# Shaping a nanobody interface with a bacterial four-helix bundle protein

A site where helices meet loops poses a mixed chemical problem. On this bacterial four-helix bundle protein, hydrophobic side chains lie among charged groups and exposed backbone, so a binder must cover nonpolar surface while compensating the polar atoms from which it displaces water. The binder examined here is a nanobody (VHH). All structures and outcomes described are computed predictions, untested by experiment.

Target sequence: MKRQSDENNPVLTKSYDFALKIIEVYKILSDNKEYVLSKQVLRSGTSIGANVEEGIGGHTLRDFAAKFSIAYKEARESKYWLRLLRDSNYLKPEIANTRINDCEELIRLIGAILRTTKQKIADEEKKKNTKNTE

Starting nanobody: QVQLQESGGGLVQPGGSLRLSCTASESTVRTNGMGWYRQISGKERELVARISGSGSSTDYSDSVKGRFTITRDNTKNTVYLQMNSLKRGDTAVYYCNALSFYLDDPDEIWGQGTQVTVSS

In silico complex, binder last:
């Protein structure tokens, strides 16, 4: 049965699909005997969705923000590896550029979620401080 | 909007037991972390127990370890707090909370609270 949260949360769908596409990139690189950078991009690219999943399963906005911050960093790292693979001619530009665009979409999406979440955390701290000074 | 409905509070003698229930109004909460906090009169709200969205990870305050058990039934969008060996110091308003996640937006949501009174 399809998960309801995936349908209502584009970040879940997009991060999972990206992980699958990164696995395809890993296979292409392995077939071409690239075993070092391929492992780096595999780890970072599949870690995005893993950290997103851990964030939504957490208990607080702070837990959520911590996990999504890691996902954000992994997305930026993945973009770096894909650019290296393209510019070193290990990965064809047509494949690499598509994956870079997918990764940039995730960076923007996770960044926006983090901005909103961090604002809610800050607003909650402001309410707590106002109550303490009353 | 997601709402949490608590039930199961009441008056009980020391050494007795109660089971609190918390049901979420929407299925999107079923995969999110949920927990119980309590507010003892004159004190700040404190963590009692929490459980991950999958149910695989639980956390308890030291004051309730071994006496309270948190479980969840995701087919019913419900979290339970089994409270055994109740003490007068457990008297508090118990609040359910959850982290919801909908349209890529997380919120901490809280129930209205249910009174637990441990008295002879």
């Amino acid at each position: 049965m399809k998960r309801q949260s995936d349908e209502n949360n584009p970040v879940l769908t997009k991060s999972y699909d990206f992980a699958l596409k990164i696995i395809e990139v890993y296979k292409i690189l392995s077939d071409n005997k690239e075993y070092v950078l391929s492992k780096q991009v595999l780890r970072s690219g599949t870690s995005i969705g893993a950290n997103v999943e851990e964030g939504i399963g957490g208990h607080t906005l702070r837990d959520f923000a911590a996990k999504f911050s890691i996902a954000y960093k992994e997305a930026r790292e993945s973009k770096y590896w894909l650019r290296l693979l393209r510019d070193s001619n290990y990965l064809k530009p047509e494949i690499a550029n598509t994956r870079i665009n997918d990764c940039e979409e995730l960076i923007r999406l996770i960044g926006a979620i983090l901005r909103t979440t961090k604002q809610k955390i800050a607003d909650e701290e402001k309410k707590k401080n106002t109550k303490n000074t009353e | 909007q997601v709402q949490l409905q608590e039930s199961g509070g009441g008056l009980v003698q020391p050494g007795g037991s109660l089971r609190l229930s918390c049901t979420a109004s929407e299925s999107t909460v079923r995969t999110n972390g949920m927990g119980w906090y309590r507010q003892i009169s004159g004190k700040e709200r404190e963590l009692v127990a929490r459980i991950s969205g999958s149910g695989s990870s639980t956390d308890y305050s030291d004051s309730v370890k071994g006496r309270f058990t948190i479980t969840r039934d995701n087919t019913k969008n419900t979290v339970y707090l089994q409270m055994n060996s109740l003490k007068r110091g457990d008297t508090a308003v118990y609040y359910c909370n959850a982290l919801s996640f909908y349209l890529d937006d997380p919120d901490e949501i809280w129930g209205q609270g249910t009174q637990v009174t441990v008295s002879s």

Numbering is sequential along each chain and follows no antibody scheme. The starting nanobody engages the target through CDR3, between Leu99 and Glu108, along with Gly33 in CDR1 and Arg50 and Ile51 in CDR2. Each round mutates the best design so far, and only improvements are carried forward.

## Round 1: P106R

The reading on P106R is a probable large loss in affinity. Binder Pro106 rests against the target's Leu61, Phe64 and Thr117, and its backbone hydrogen-bonds to Lys120. With arginine, no reliable bound arrangement emerges, plausibly because a long, charged side chain suits this mostly nonpolar patch poorly.

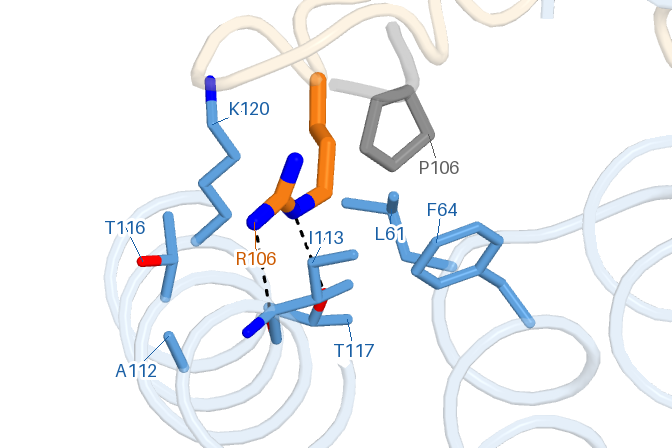
P106R near target Leu61, Phe64, Thr117 and Lys120, with the old side chain gray, the new one orange and target residues blue. Here and below, any dashes link polar atoms that lie close in one sampled model; only those that persist from model to model count as bonds in the text.

## Round 2: G33T

G33T is predicted to render the nanobody less potent at binding the target. In CDR1, Gly33 makes a backbone-to-backbone hydrogen bond with target Gly58. Threonine instead bonds to the backbone of target Gly57 and lies against His59. These new contacts apparently do not repay the cost of fitting a branched side chain so close to the target loop.

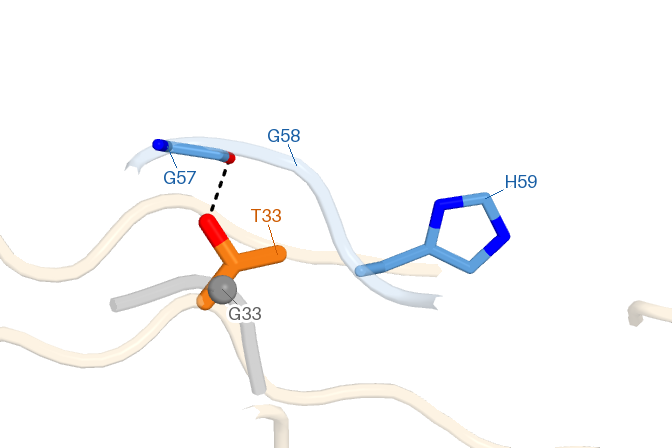
G33T beside target Gly57, Gly58 and His59.

## Round 3: D104W/D105Y

With D104W/D105Y, affinity is expected to decrease sharply. Binder Asp104 nestles among the target's Asn9, Pro10, Val11 and Ile113, hydrogen-bonding through its backbone to Asn9 and through its side chain to the Val11 backbone. Its neighbor Asp105 forms a salt bridge with target Lys120. The aromatic pair adds bulk and removes both carboxylates, and the variant cannot be placed on the target with confidence.

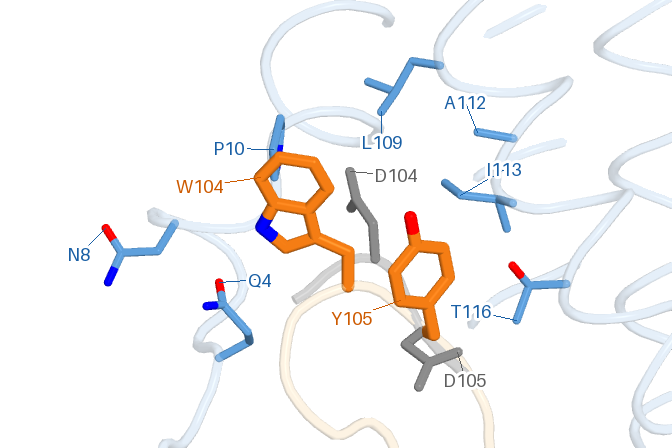
D104W/D105Y near target Asn8, Pro10, Leu109, Ile113 and Thr116.

## Round 4: D104F/D105E

Here D104F/D105E greatly lowers predicted binding, leaving no dependable model of the complex. Glutamate preserves the charge that pairs with target Lys120, whereas a phenyl ring cannot reproduce the hydrogen bond to target Val11. Suspicion therefore falls on position 104, although this pair does not isolate it.

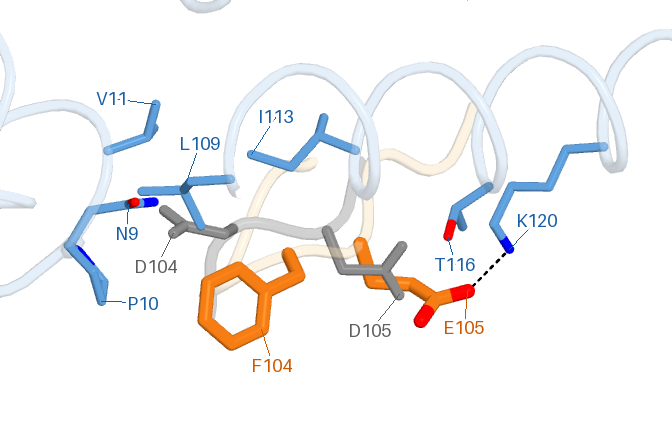
D104F/D105E near target Asn9, Pro10, Val11, Ile113 and Lys120.

## Round 5: F101L/D105E

For F101L/D105E, the prediction is a loss in affinity. Binder Phe101 contacts the target's Asn9, Val11, Ile56 and Phe64. Leucine retains most of this, including the backbone hydrogen bond to Asn9, but no longer reaches Val11. Binder Glu105 keeps the salt bridge with target Lys120 and also packs against it, so reduced hydrophobic coverage at 101 seems the likelier cause.

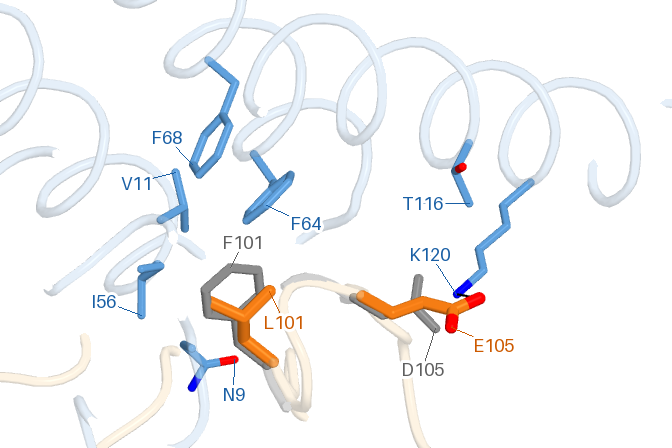
F101L/D105E near target Val11, Ile56, Phe64 and Lys120.

## Round 6: L99Y/Y102Q

L99Y/Y102Q renders the modelled nanobody far less potent at binding. Its Leu99 fits against the target's His59, Thr60, Leu61 and Phe64, while its Tyr102 leans on target Asn8. The variant's contacts are too uncertain to describe. Tyrosine may be too large for the leucine's niche, though losing the ring at 102 could contribute.

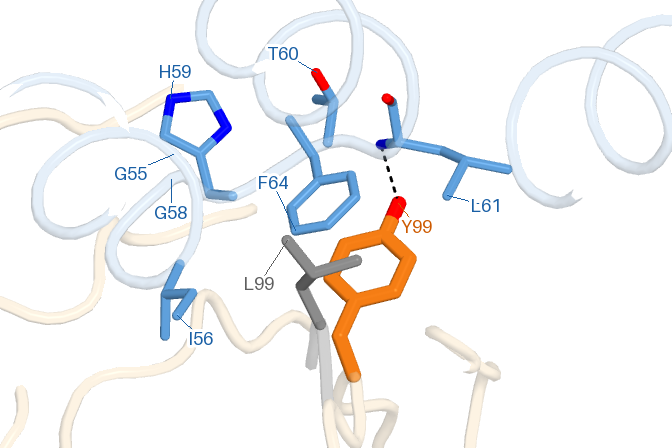
L99Y among target His59, Thr60, Leu61 and Phe64.

## Round 7: F101L/L103G

In the event of F101L/L103G, computed affinity falls steeply, and no convincing binding geometry remains. Binder Leu103 uses its backbone to hydrogen-bond with target Asn8 and Asn9. Glycine could in principle do the same, but its flexibility may loosen CDR3, compounding any packing lost with Phe101.

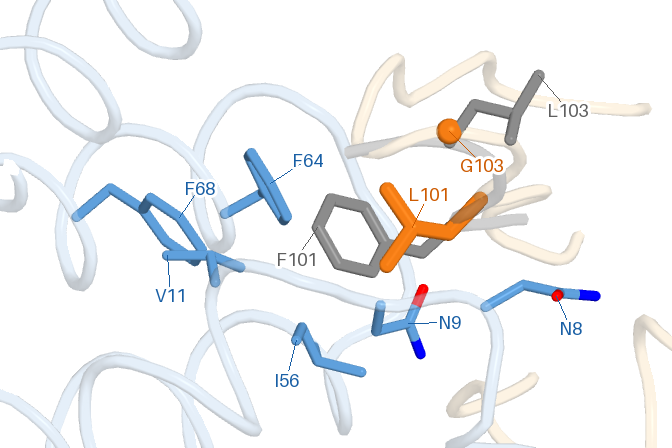
F101L/L103G near target Asn8, Asn9, Val11, Ile56 and Phe64.

## Round 8: S100Y/E108D

Here S100Y/E108D lowers predicted binding. Neither serine nor tyrosine at CDR3 position 100 makes a persistent target contact. Binder Glu108 lies along target Thr60 and Leu61 and hydrogen-bonds to the Leu61 backbone, whereas aspartate keeps only the packing against Leu61. Being a methylene shorter, it presumably cannot reach far enough, although an indirect effect of Tyr100 remains possible.

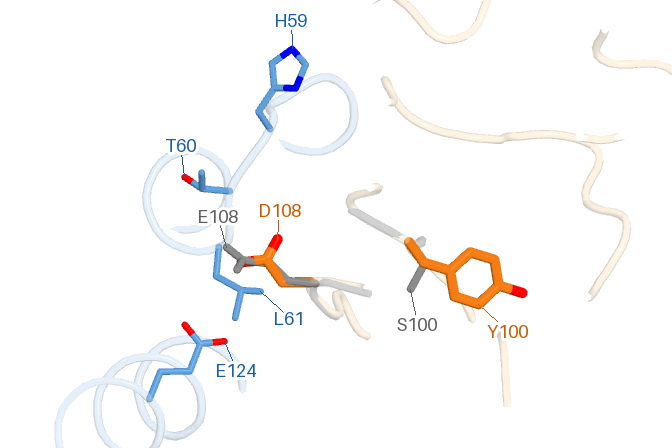
S100Y/E108D with target His59, Thr60, Leu61 and Glu124.

## Round 9: S27T/P106G

The forecast for S27T/P106G is a large loss in affinity. Ser27 in CDR1 only grazes target Gln4, while the binder's Pro106 ring covers target Leu61, Phe64 and Thr117. The variant yields no trustworthy complex. Glycine gives up both the ring's surface and its backbone restraint, making it the more plausible cause.

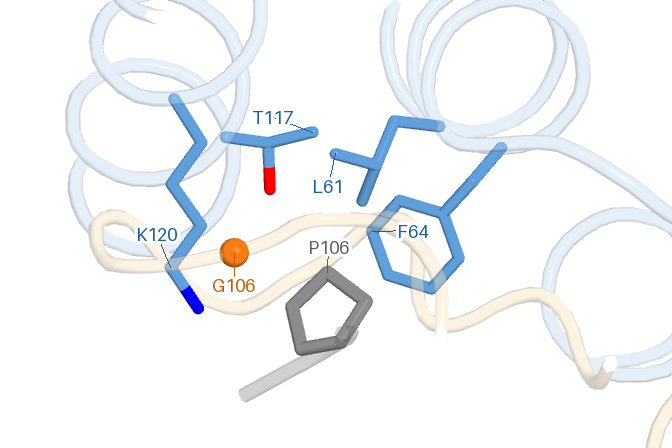
P106G, laid onto the earlier design's pose, near target Leu61, Phe64, Thr117 and Lys120.

## Round 10: D104L

D104L is expected to make the nanobody a far weaker binder, and its position on the target becomes uncertain. This single mutation isolates binder Asp104. Leucine roughly resembles aspartate in shape, but its side chain cannot accept a hydrogen bond from the backbone of target Val11. Backbone amides near the start of a helix often need such a partner, which would also fit the results with tryptophan and phenylalanine.

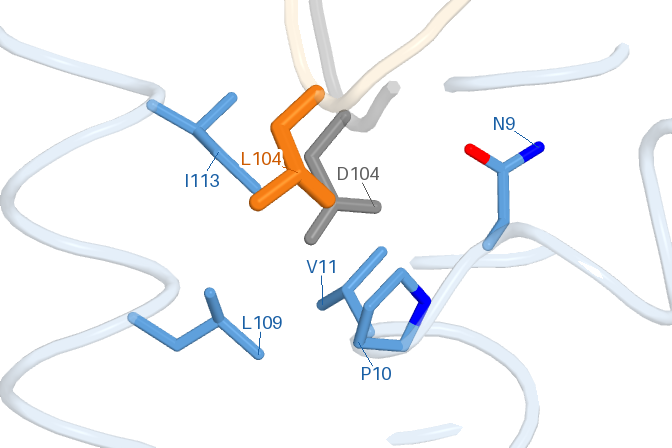
D104L among target Asn9, Pro10, Val11, Leu109 and Ile113.

## Round 11: G33A

With G33A, affinity is predicted to increase. Binder Ala33 gives up glycine's backbone hydrogen bond with target Gly58 and settles against His59. Threonine also reaches His59, so the difference may be that a methyl group adds contact without crowding the loop. The G33A variant becomes the best design so far.

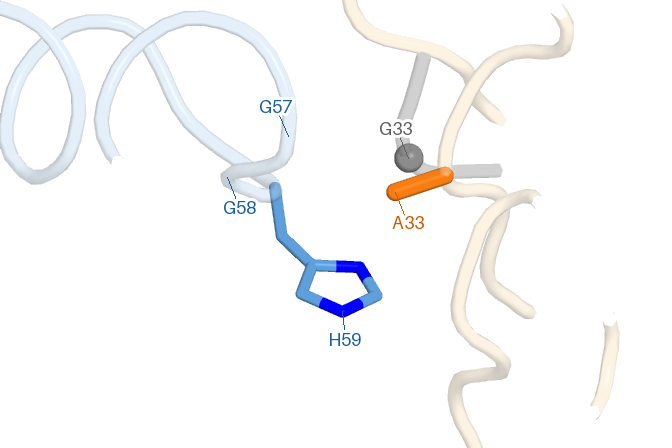
G33A beside target Gly57, Gly58 and His59.

## Round 12: A33V/I51T

Here A33V/I51T sharply lowers computed binding. Beforehand, binder Ala33 packs against target His59, which Ile51 in CDR2 merely brushes; afterward, no binding mode is well defined. Valine branches like threonine, consistent with limited room at 33, but a polar residue at 51 could also disturb the nanobody's own packing. Ala33 and Ile51 stay.

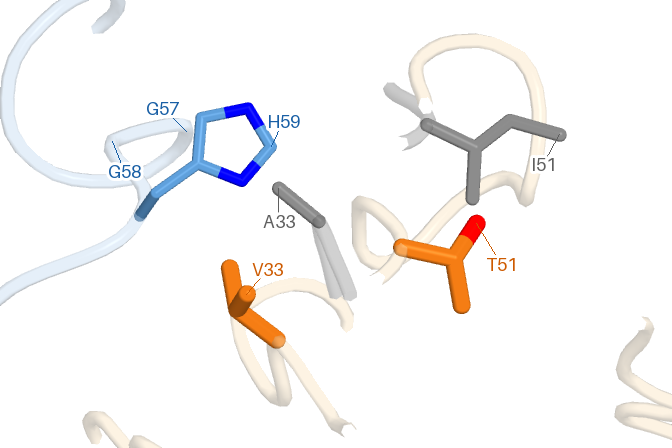
A33V/I51T with target Gly57, Gly58 and His59.

## Round 13: R50S/L103Y

The reading on R50S/L103Y is a predicted gain in affinity. Binder Arg50 lies against target His59, which the smaller serine scarcely reaches. Binder Tyr103 preserves leucine's backbone hydrogen bonds with target Asn8 and Asn9.

The new contacts arise elsewhere. Framework Tyr37 now hydrogen-bonds to target His59, and binder Ala33 leaves that histidine to pack against target Gly58 and form a backbone-to-backbone bond with Gly57. Binder Tyr102 meanwhile loses contact with target Asn8. Removing the bulky arginine may let the target loop seat differently, but neither mutation is tested alone. Both join G33A in the best design so far.

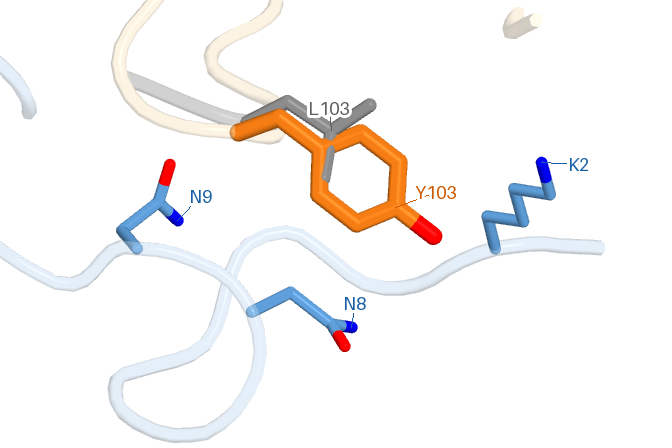
L103Y near target Lys2, Asn8 and Asn9.

## Round 14: L99F/E108R

L99F/E108R renders the nanobody much less potent in predicted binding, with no credible bound structure. Both original residues contact target Thr60 and Leu61. Phenylalanine may overfill the space at 99, as proposed for tyrosine, while arginine reverses the charge at 108 and cannot replace glutamate as an acceptor for the target's Leu61 backbone. Neither is retained.

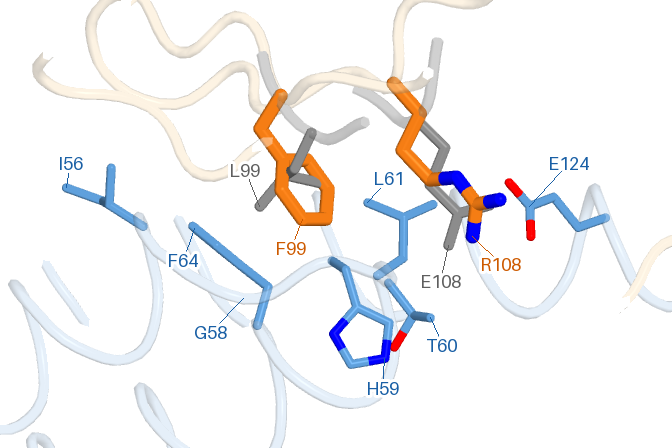
L99F/E108R near target His59, Thr60, Leu61 and Phe64.

## Round 15: P106A/E108L

In the event of P106A/E108L, affinity is expected to decrease. Binder Ala106 keeps contact with target Phe64 and the backbone bond to Lys120, but loses Leu61 and Thr117. Binder Leu108 still covers target Thr60 and Leu61, without glutamate's hydrogen bond. New packing of binder Leu99 against target Ile56, and of binder Phe101 against target Phe68, apparently fails to compensate, and the pair is set aside.

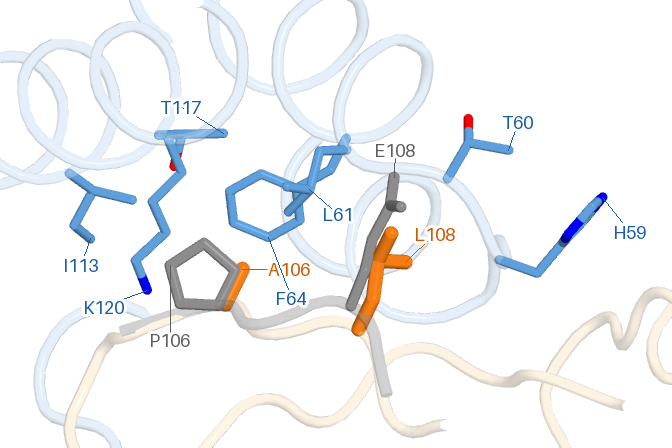
P106A/E108L near target Thr60, Leu61, Phe64, Thr117 and Lys120.

## The resulting design and the target's preferences

The best design overall carries G33A/R50S/L103Y. It is predicted to bind far better than the starting nanobody, and its interface is modelled with confidence.

Final nanobody: QVQLQESGGGLVQPGGSLRLSCTASESTVRTNAMGWYRQISGKERELVASISGSGSSTDYSDSVKGRFTITRDNTKNTVYLQMNSLKRGDTAVYYCNALSFYYDDPDEIWGQGTQVTVSS

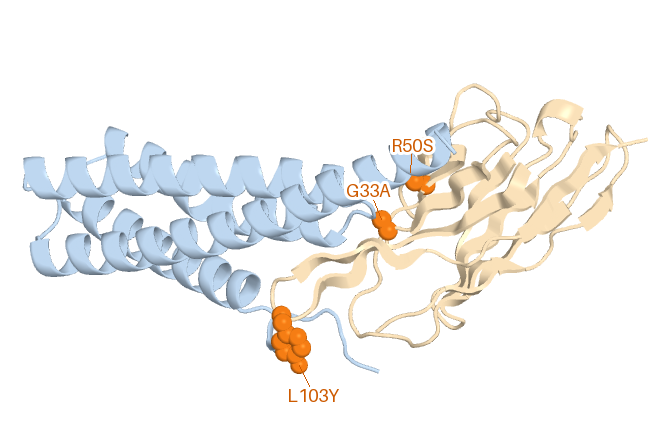
The final complex, with the target pale blue, the binder pale orange and side chains that differ from the start as orange spheres.

The predictions favor a binder that preserves the core of CDR3. Its Leu99, Phe101 and Pro106 supply fitted hydrophobic surfaces around target Phe64, while its Asp104 and Glu108 offer carboxylates to the backbone of target Val11 and Leu61, respectively. The evidence is most direct at 104 and 106, since the others change only in pairs. Binder Asp105 and Asp107 form salt bridges with target Lys120. Further polar contacts, not probed by mutation, link binder Arg30 to target Glu53, binder Glu44 to target Asn132, and binder Tyr37 and Asn97 to target His59.

Opposite the target loop from Gly57 to His59, the predictions favor small side chains: alanine at binder position 33 and serine at 50, the latter supported only together with tyrosine at 103. They disfavor branching at 33, hydrophobic replacements for Asp104 and loss of Pro106. On the evidence of paired mutations, they also argue against aromatics at 99, leucine at 101, glycine at 103, and shortening Glu108 or removing its negative charge.